# Reading a Binding Site on TsaE, Edit by Edit

One phenylalanine gives this site its character: an aromatic side chain on a helix, with acidic residues close by. Any binder that settles here has to deal with a greasy ring and a good deal of negative charge together. The target is the tRNA threonylcarbamoyladenosine biosynthesis protein TsaE from Bacteroidota, an ATPase that helps make a modified base in tRNA. The binder is a minibinder, a small helical protein of 67 residues.

Structure prediction supplies every pose and every verdict on binding below; nothing here was measured at the bench.

Target sequence: MTENNFSQKITTLKGLEKAAKQLIDWFPDQRVFAFYGKMGAGKTTFIQAVCRILGTPDNVTSPTFALINEYKTETGNSIFHFDFYRIKDMEEAFDLGYEDYFYSGQHCLIEWPEKIEPLLPPKYVEVKIEVGKDEERFLSAKLV

Starting binder sequence: SEYAEALKEFSPEEIAEGRAIQKERLKKAFADPEKKAKLLAKLAKEPEAYAKEYLEILKERRKKAQQ

Backbone model:
């Protein structure tokens, strides 16, 4: 709960769901999660699992061209899912109104956060997904 | 969140006026490479500065409207 670091090795789909639940439970007071990893590392797949843990009904896809998707949870809260892969200038994030999301108190799940590093809030969970052998994934996370 | 709670105190008209002012400042900052770099450097040190500036805009507008 109060510790900075978290690590998991993911080798199966069931392990993916378990890691997503453990990530959320490890940082129960955090809402902004920035996901780092190379193209194809499984960021969107892992975010889908996180969304299921948080109680979304369905249909989580990467918002690559739209920059943001909003999902409603069964409790009426929102999850804001960002993908900054195609952003050309940080001004686009300002035009989106990023501050209204990052400081909303709702969950923000951010793909390609390195594209907007200066805009990240003072506290957020840095999640790194690394690819190992045989399609294994290593997830690590810390509170920044 | 403190930001979200603070925003609830303002009417839709106050929010829209504040956004127009903020947007104009943003356009000026991004049109000048030196101003853009200064804005981003400030945010790297004070990540909440942009959101706080918006709240200050709203507070100033309300104070002026009450005179």
């Amino acid at each position: 709960m109060t510790e900075n670091n978290f690590s998991q090795k993911i080798t199966t789909l069931k392990g993916l769901e378990k890691a997503a639940k453990q990530l959320i439970d490890w940082f129960p007071d955090q809402r902004v999660f920035a996901f780092y990893g190379k193209m194809g590392a499984g960021k969107t797949t892992f975010i889908q699992a996180v969304c299921r843990i948080l109680g979304t009904p369905d249909n989580v896809t990467s918002p690559t061209f739209a920059l943001i998707n909003e999902y409603k949870t069964e409790t009426g809260n929102s999850i804001f899912h960002f993908d900054f892969y195609r952003i050309k200038d940080m001004e686009e994030a300002f035009d989106l109104g990023y501050e209204d999301y990052f400081y909303s108190g709702q969950h923000c799940l951010i793909e390609w956060p390195e594209k907007i590093e200066p805009l990240l809030p003072p506290k957020y969970v840095e999640v790194k997904i690394e690819v190992g052998k045989d399609e294994e994934r290593f997830l690590s996370a810390k509170l920044v | 969140s403190e930001y979200a709670e603070a925003l609830k105190e303002f009417s839709p008209e106050e929010i829209a006026e504040g956004r127009a002012i903020q947007k104009e400042r943003l356009k000026k900052a991004f049109a000048d490479p030196e101003k853009k770099a200064k804005l981003l450097a400030k945010l790297a040190k004070e990540p909440e500065a942009y959101a706080k500036e918006y709240l200050e805009i709203l507070k100033e507008r309300r104070k002026k409207a009450q005179q």

The phenylalanine is the target's F94. Around it lie the target's acids D89, E91, D95, E99 and D100, the aromatics Y98 and Y103, and a loop with P121 and P122. In the starting model, the binder's L26, F30, L39, L40, L43 and Y50 all touch F94. The binder's R19 forms salt bridges with E99 and D100, and its K36 forms one with D89. At the far edge, the binder's P47 and E48 meet Y103 and the prolines, while S1, Y3 and A4 sit near Y103, D100 and S104.

Each trial makes its edit on the current lead, which at first is the starting design.

## Trial 1: R19H

What happens when R19, on the binder's helix 2, becomes histidine?

Result: The modelled interaction gets much weaker, and the starting design remains the current lead. R19 forms salt bridges with the target's E99 and D100. With H19, the prediction no longer settles the binder on the site with any confidence. A likely reason is charge: arginine is reliably positive, while histidine is shorter and mostly neutral at ordinary pH, a poorer partner for two acids.

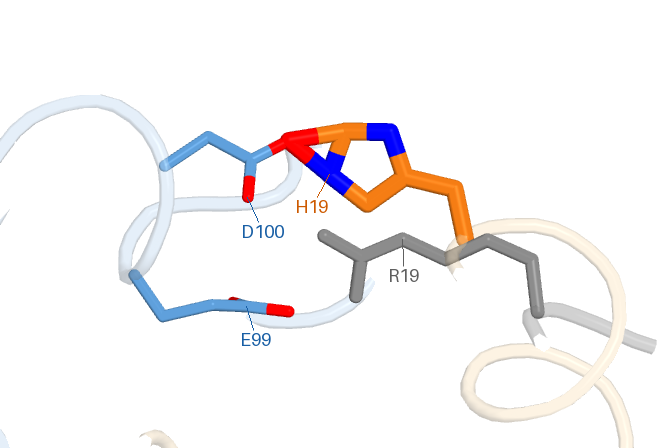
Close-up of R19H, with the old side chain in gray, the new one in orange and the target's E99 and D100 in blue. Dashes in these pictures mark polar contacts in a single prediction; the discussion ignores those that don't recur across predictions.

## Trial 2: F30A

F30 is also on helix 2. What does cutting its aromatic ring back to alanine's single methyl group do?

Result: Again the modelled interaction becomes much weaker, so the current lead is unchanged. F30 lies against the target's M90, E91 and F94, and with A30 the binder has no dependable placement. Alanine offers far less hydrophobic surface, which probably leaves this part of the helix with too little to hold on to.

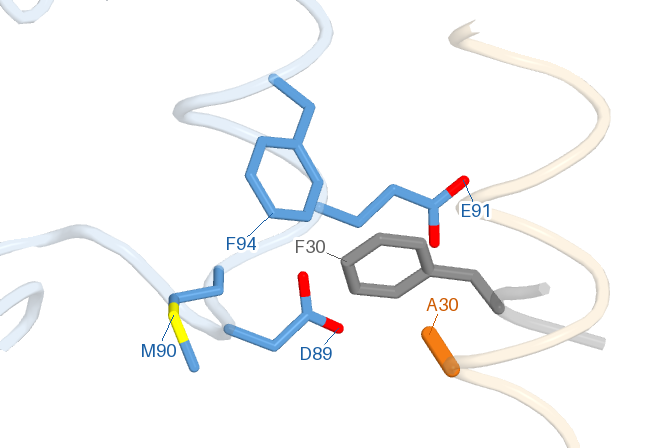
Close-up of F30A, with the target's D89, M90, E91 and F94.

## Trial 3: P47N

P47 sits in the loop before helix 4. How does the model respond to asparagine there?

Result: The modelled interaction is much weaker, and the current lead stays in place. P47 touches the target's P121 and P122, and its backbone hydrogen-bonds to Y103. The N47 variant is not placed reliably, so none of this can be counted on. Asparagine's polar side chain is probably a poor match for the two target prolines.

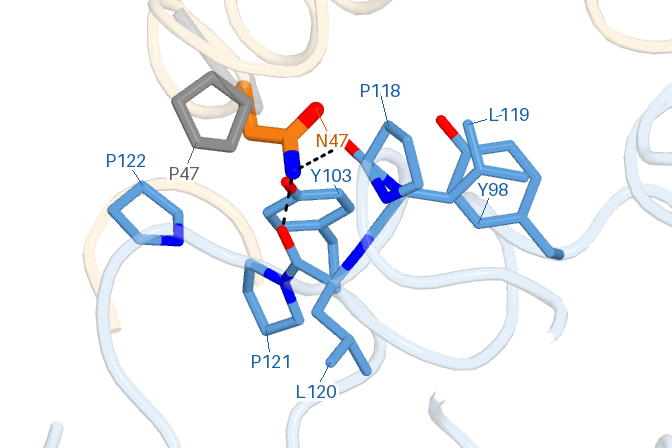
Close-up of P47N, with the target's Y98, Y103, P118, L119, L120, P121 and P122.

## Trial 4: A4P

Near the start of helix 1, can A4 give way to proline?

Result: The modelled interaction gets weaker, though the drop is smaller than in the trials so far; the edit is not kept. Position 4 itself still touches the target's S104. What disappears is next door: the S1 side chain no longer hydrogen-bonds to the backbone of Y103. That lost bond may account for the decline.

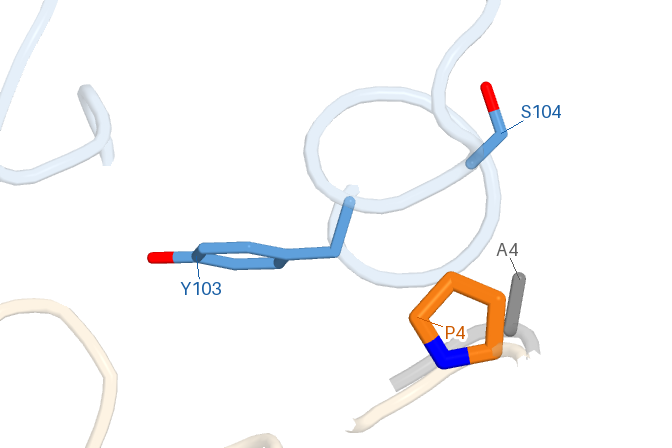
Close-up of A4P, with the target's Y103 and S104.

## Trial 5: L43V + E48L

Two edits arrive together: L43 on helix 3 becomes the smaller valine, and E48 on helix 4 trades its charge for leucine. Where does the pair lead?

Result: It leaves the modelled interaction weaker, and neither edit is carried forward. Yet the local contacts look healthy. V43 still meets F94 and adds the target's L119, while L48 keeps both Y103 and P122. The contacts therefore don't explain the decline, and this trial cannot say which edit matters more.

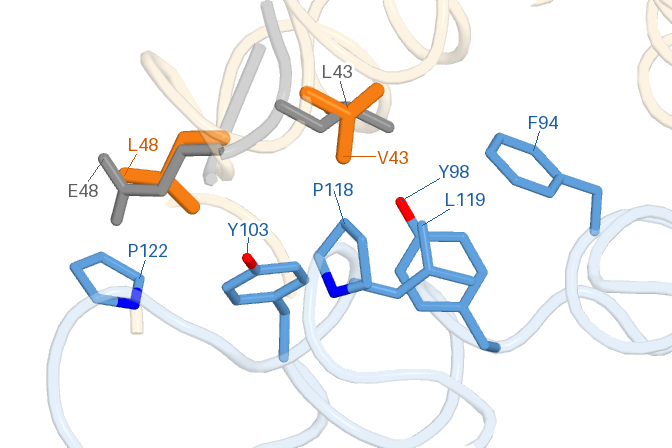
Close-up of L43V + E48L, with the target's F94, Y98, Y103, P118, L119 and P122.

## Trial 6: Y54K

Farther along helix 4, what does exchanging the aromatic Y54 for a lysine bring?

Result: The modelled interaction gets stronger, and Y54K is carried forward in a new current lead. Y54 has no steady contact with the target. K54 rests against E99 and forms salt bridges with E99 and D100, although R19 gives up its own salt bridge with E99. The likely benefit is a positive charge placed beside two acids.

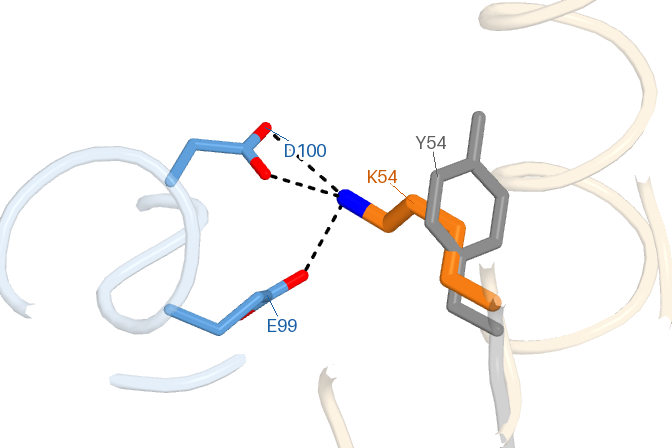
Close-up of Y54K, with the target's E99 and D100.

## Trial 7: L26Y

With K54 in place, how does the lead take a tyrosine at position 26 of helix 2?

Result: The modelled interaction holds about level, so L26 stays. L26 touches F94, but Y26 has no steady contact of its own, and F30 loses M90. Elsewhere, R19 reaches the target's G97, K23 forms a salt bridge with D95, and L40 touches F94. These gains may roughly offset the losses.

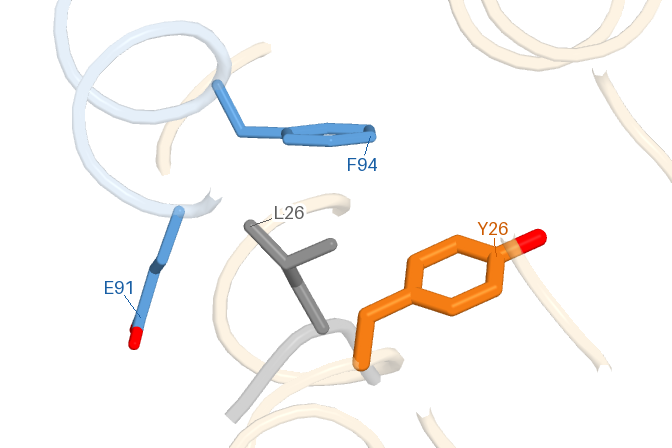
Close-up of L26Y, with the target's E91 and F94.

## Trial 8: P47F + Y50R

Now the loop's P47 becomes phenylalanine while Y50, on helix 4, becomes arginine. What does the model make of the pair?

Result: The modelled interaction is much weaker, and the current lead keeps P47 and Y50. Before the edits, P47 meets P121 and P122 and its backbone hydrogen-bonds to Y103, while Y50 touches F94, Y98 and E99. Afterwards the binder has no trustworthy position. Replacing an aromatic ring with a charged chain beside F94 and Y98 may contribute, but the two edits cannot be separated here.

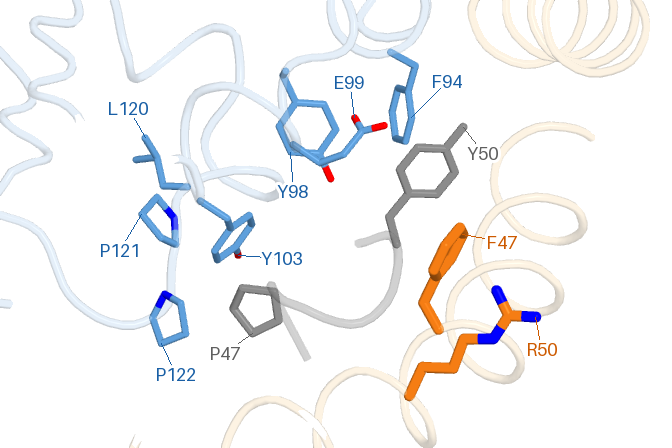
Close-up of P47F + Y50R, the variant laid onto the earlier design's pose, with the target's F94, Y98, E99, Y103, L120, P121 and P122.

## Trial 9: F30A

The current lead now carries K54. Does F30A on helix 2 fare any differently in this setting?

Result: It does not: the modelled interaction is much weaker, and F30 remains. In this lead F30 touches D89 as well as M90, E91 and F94, and A30 once more leaves the binder without a firm pose. The added lysine does not make up for the missing ring, which fits the idea that this spot needs hydrophobic bulk.

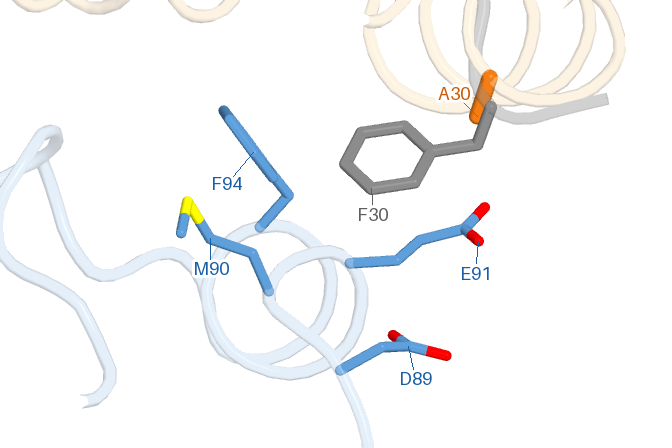
Close-up of F30A, with the target's D89, M90, E91 and F94.

## Trial 10: E48R

At E48 on helix 4, what does reversing the charge with arginine change?

Result: Very little; the modelled interaction is about as strong as before, and the lead keeps E48. R48 touches Y103 and P122 just as E48 does, and L40 gains contact with F94. Both side chains are long and polar, and neither of these target neighbours is charged, so the sign of the charge probably matters little.

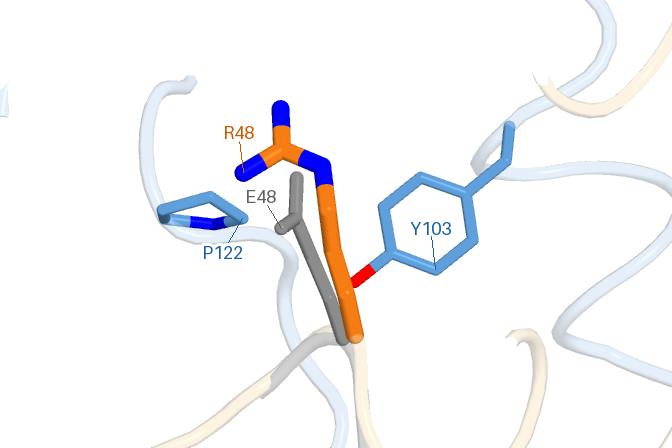
Close-up of E48R, with the target's Y103 and P122.

## Trial 11: A4S

Position 4 on helix 1 comes up again, this time with serine. What does the small hydroxyl group do?

Result: The modelled interaction is essentially unchanged, and A4 stays in the lead. S4 keeps the contact with the target's S104. Serine is only slightly larger than alanine, which probably explains why it fits equally well.

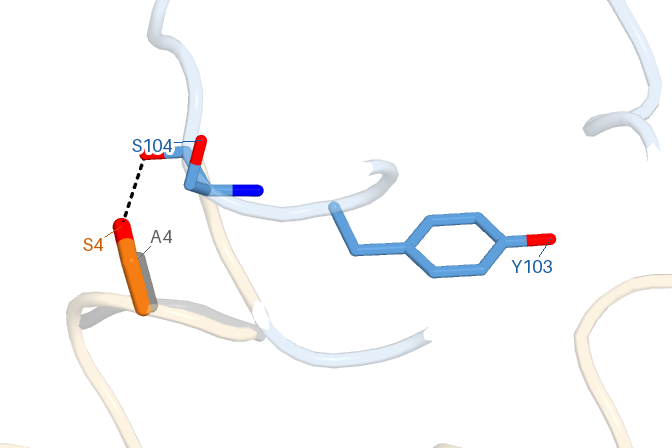
Close-up of A4S, with the target's Y103 and S104.

## Trial 12: F30L + A51L

Leucine goes in at two places, replacing F30 on helix 2 and A51 on helix 4. How does this double edit compare with the lead?

Result: The two come out nearly even in modelled strength, and the lead is not replaced. L30 keeps E91 and F94 but loses D89 and M90; L51 still touches E99 and Y103. L7 gains D100, and R19 gains G97 and a hydrogen bond to Y101. Against that, P47 loses its backbone hydrogen bond to Y103 and its contact with P121, and E48 loses Y103. Leucine probably retains enough hydrophobic bulk at position 30, though A51L may be helping.

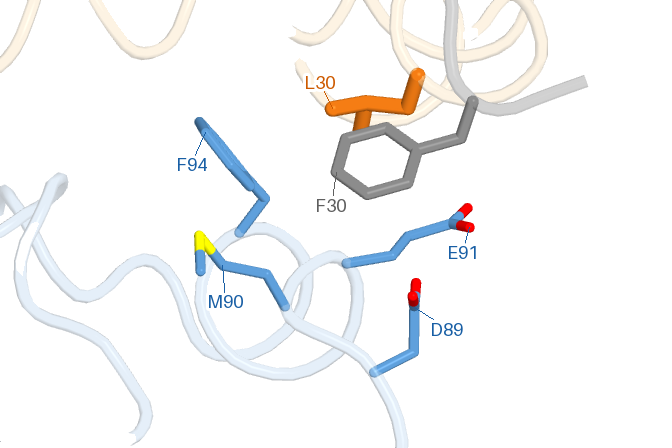
Close-up of F30L, with the target's D89, M90, E91 and F94.

## Trial 13: L26Y + L39A

L26Y returns on helix 2, now joined by L39A, which trims a side chain on helix 3. What does the combination do?

Result: The modelled interaction gets stronger, and both edits join Y54K in the current lead. Y26 now touches E91 and F94, and its side chain hydrogen-bonds to the backbones of F94 and D95 and to D95 itself. K27 also touches E91 and forms salt bridges with E91 and D95. The costs are F30's contact with M90, A51's with E99, and a glancing touch of L39 on F94. L26Y alone left the lead about level, so the gain depends on L39A being present. Perhaps the smaller alanine leaves room for the tyrosine.

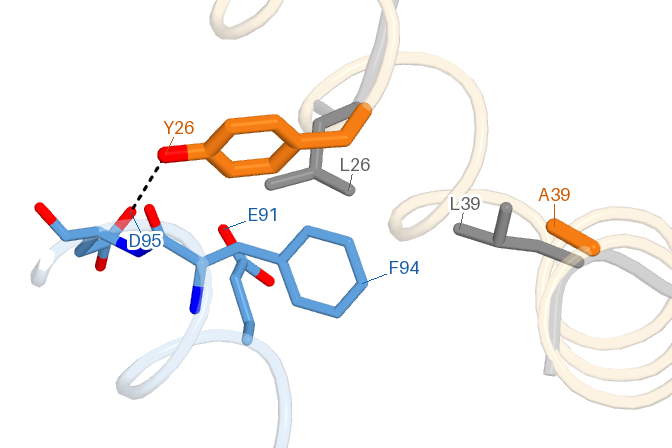
Close-up of L26Y + L39A, with the target's E91, F94 and D95.

## Trial 14: K52M

K52 lies on helix 4. What if its charge is replaced by methionine's uncharged chain?

Result: The modelled interaction becomes much weaker, and K52 stays. Neither K52 nor M52 steadily touches the target. Other residues shift: Y3 loses a contact with D100, K27 loses both its contact and its salt bridge with E91, and A51 gains E99. The contacts show what is lost, but not why an edit at this position should cause it.

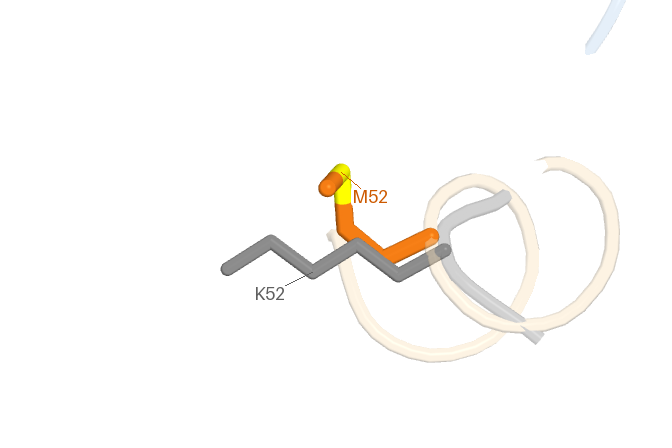
Close-up of K52M; no target residue is close enough to be drawn.

## Trial 15: A29E + A31S

Two alanines on helix 2 change together, A29 to glutamate and A31 to serine. Does the lead tolerate them?

Result: No, the modelled interaction is much weaker, and both alanines stay. Neither position touches the target before or after. The losses lie elsewhere, with Y3 leaving D100 and Y50 leaving Y98 and E99. Glutamate's negative charge may be unwelcome near so acidic a site, but the pair alone does not settle the matter.

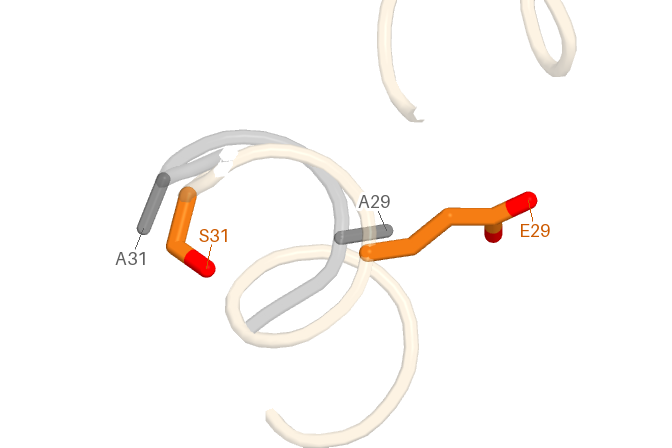
Close-up of A29E + A31S; no target residue is close enough to be drawn.

## Trial 16: A31S

What does the serine at position 31 of helix 2 do by itself?

Result: Next to nothing: the modelled interaction stays about the same, and the lead keeps A31. The residue touches no part of the target in either form. The large loss seen with A29E + A31S therefore needs A29E, whether acting alone or together with the serine.

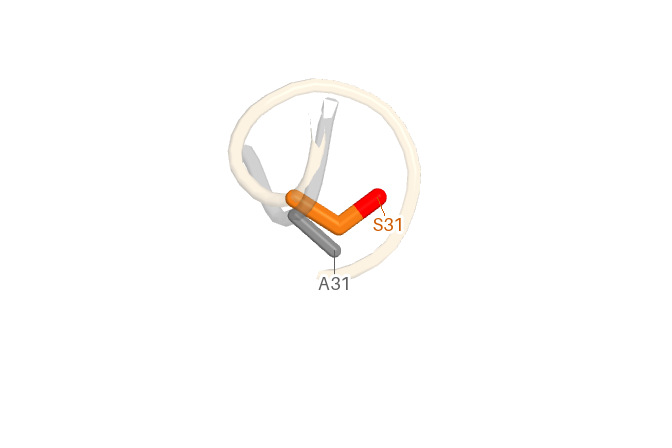
Close-up of A31S; no target residue is close enough to be drawn.

## Trial 17: E48L

On helix 4, how does the lead respond when E48L is made alone?

Result: The modelled interaction gets much weaker, and E48 is retained. L48 still touches Y103 but loses P122. Farther off, Y26 loses its contact with E91 and its hydrogen bonds to D95, backbone included. New contacts from R19 to G97, K23 to D95 and A51 to E99 do not compensate. Since arginine left the strength about level here, the position probably favors a polar side chain over a greasy one.

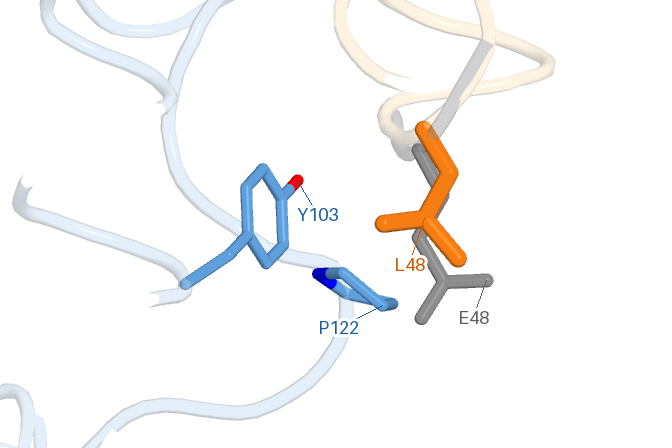
Close-up of E48L, with the target's Y103 and P122.

## Trial 18: A39L + K52M

A39 on helix 3 goes back to leucine, and K52M is made alongside it on helix 4. Where does that leave the model?

Result: The modelled interaction is weaker than the lead's, and neither edit is kept. Positions 39 and 52 have no steady target contact. Y26 loses E91 and F94, and Y3 loses D100, while R19 gains G97, K23 a salt bridge with D95, and A51 E99. K52M alone brings a larger drop, so A39L cannot be blamed for this one, and the contacts don't explain the difference.

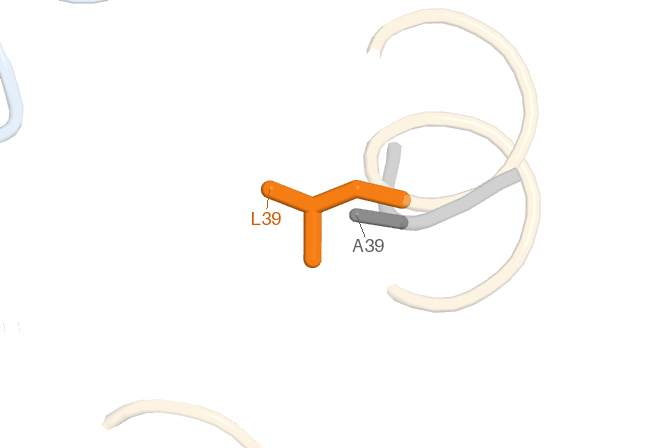
Close-up of A39L; no target residue is close enough to be drawn.

## Trial 19: K35L

At K35 on helix 3, what follows from swapping a charged side chain for leucine?

Result: The modelled interaction is about the same, and K35 stays. Neither side chain has a steady contact with the target, which probably explains the small effect.

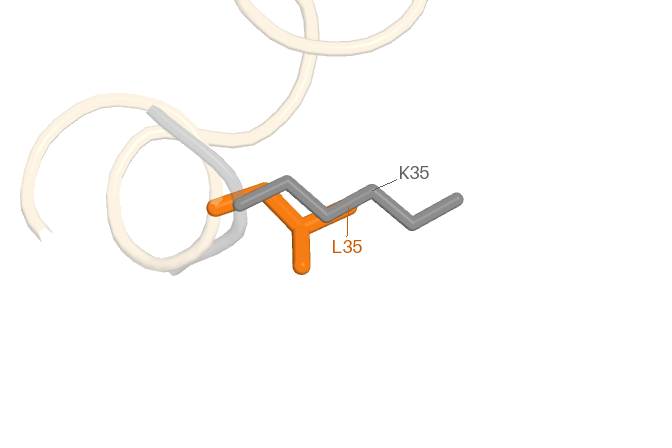
Close-up of K35L; no target residue is close enough to be drawn.

## The design that comes out best

The best design is the lead formed by Y54K and then L26Y + L39A. Its modelled interaction is much stronger than that of the starting design, and its predicted pose is a confident one.

Final binder sequence: SEYAEALKEFSPEEIAEGRAIQKERYKKAFADPEKKAKALAKLAKEPEAYAKEKLEILKERRKKAQQ

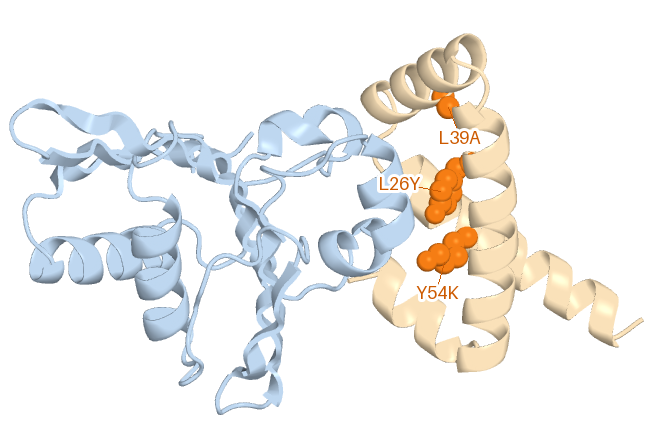
The whole final complex, with the target in pale blue, the binder in pale orange and the side chains that differ from the start as orange spheres.

## What this target wants from a binder

The predictions favor a hydrophobic center around the target's F94. Position 30 of the binder needs bulk: alanine fails there twice, while leucine holds level, though only tested with A51L. Y50 also sits at this center, and the one trial that removes it fares badly, but P47F is changed at the same time. Tyrosine at position 26 pays off when position 39 is alanine, and not when it is leucine.

Around that center, the predictions favor positive charge facing the target's acids. R19 and K54 serve E99 and D100, K27 serves E91 and D95, and K36 serves D89. Histidine is a poor stand-in for R19. K36 and K27 are never edited, so their value is read from contacts alone.

At the edge near Y103 and P122, position 48 favors a polar side chain of either charge, and leucine is best avoided. Proline at position 47 looks worth keeping, since asparagine does badly, although F30L + A51L holds level even with some of P47's contacts gone. Position 4 suits a small residue such as alanine or serine better than proline.

Finally, residues that don't touch the target still deserve care. The predictions tolerate A31S and K35L, but they disfavor K52M, and they disfavor A29E at least when it comes with A31S. The contacts alone would not have flagged either one.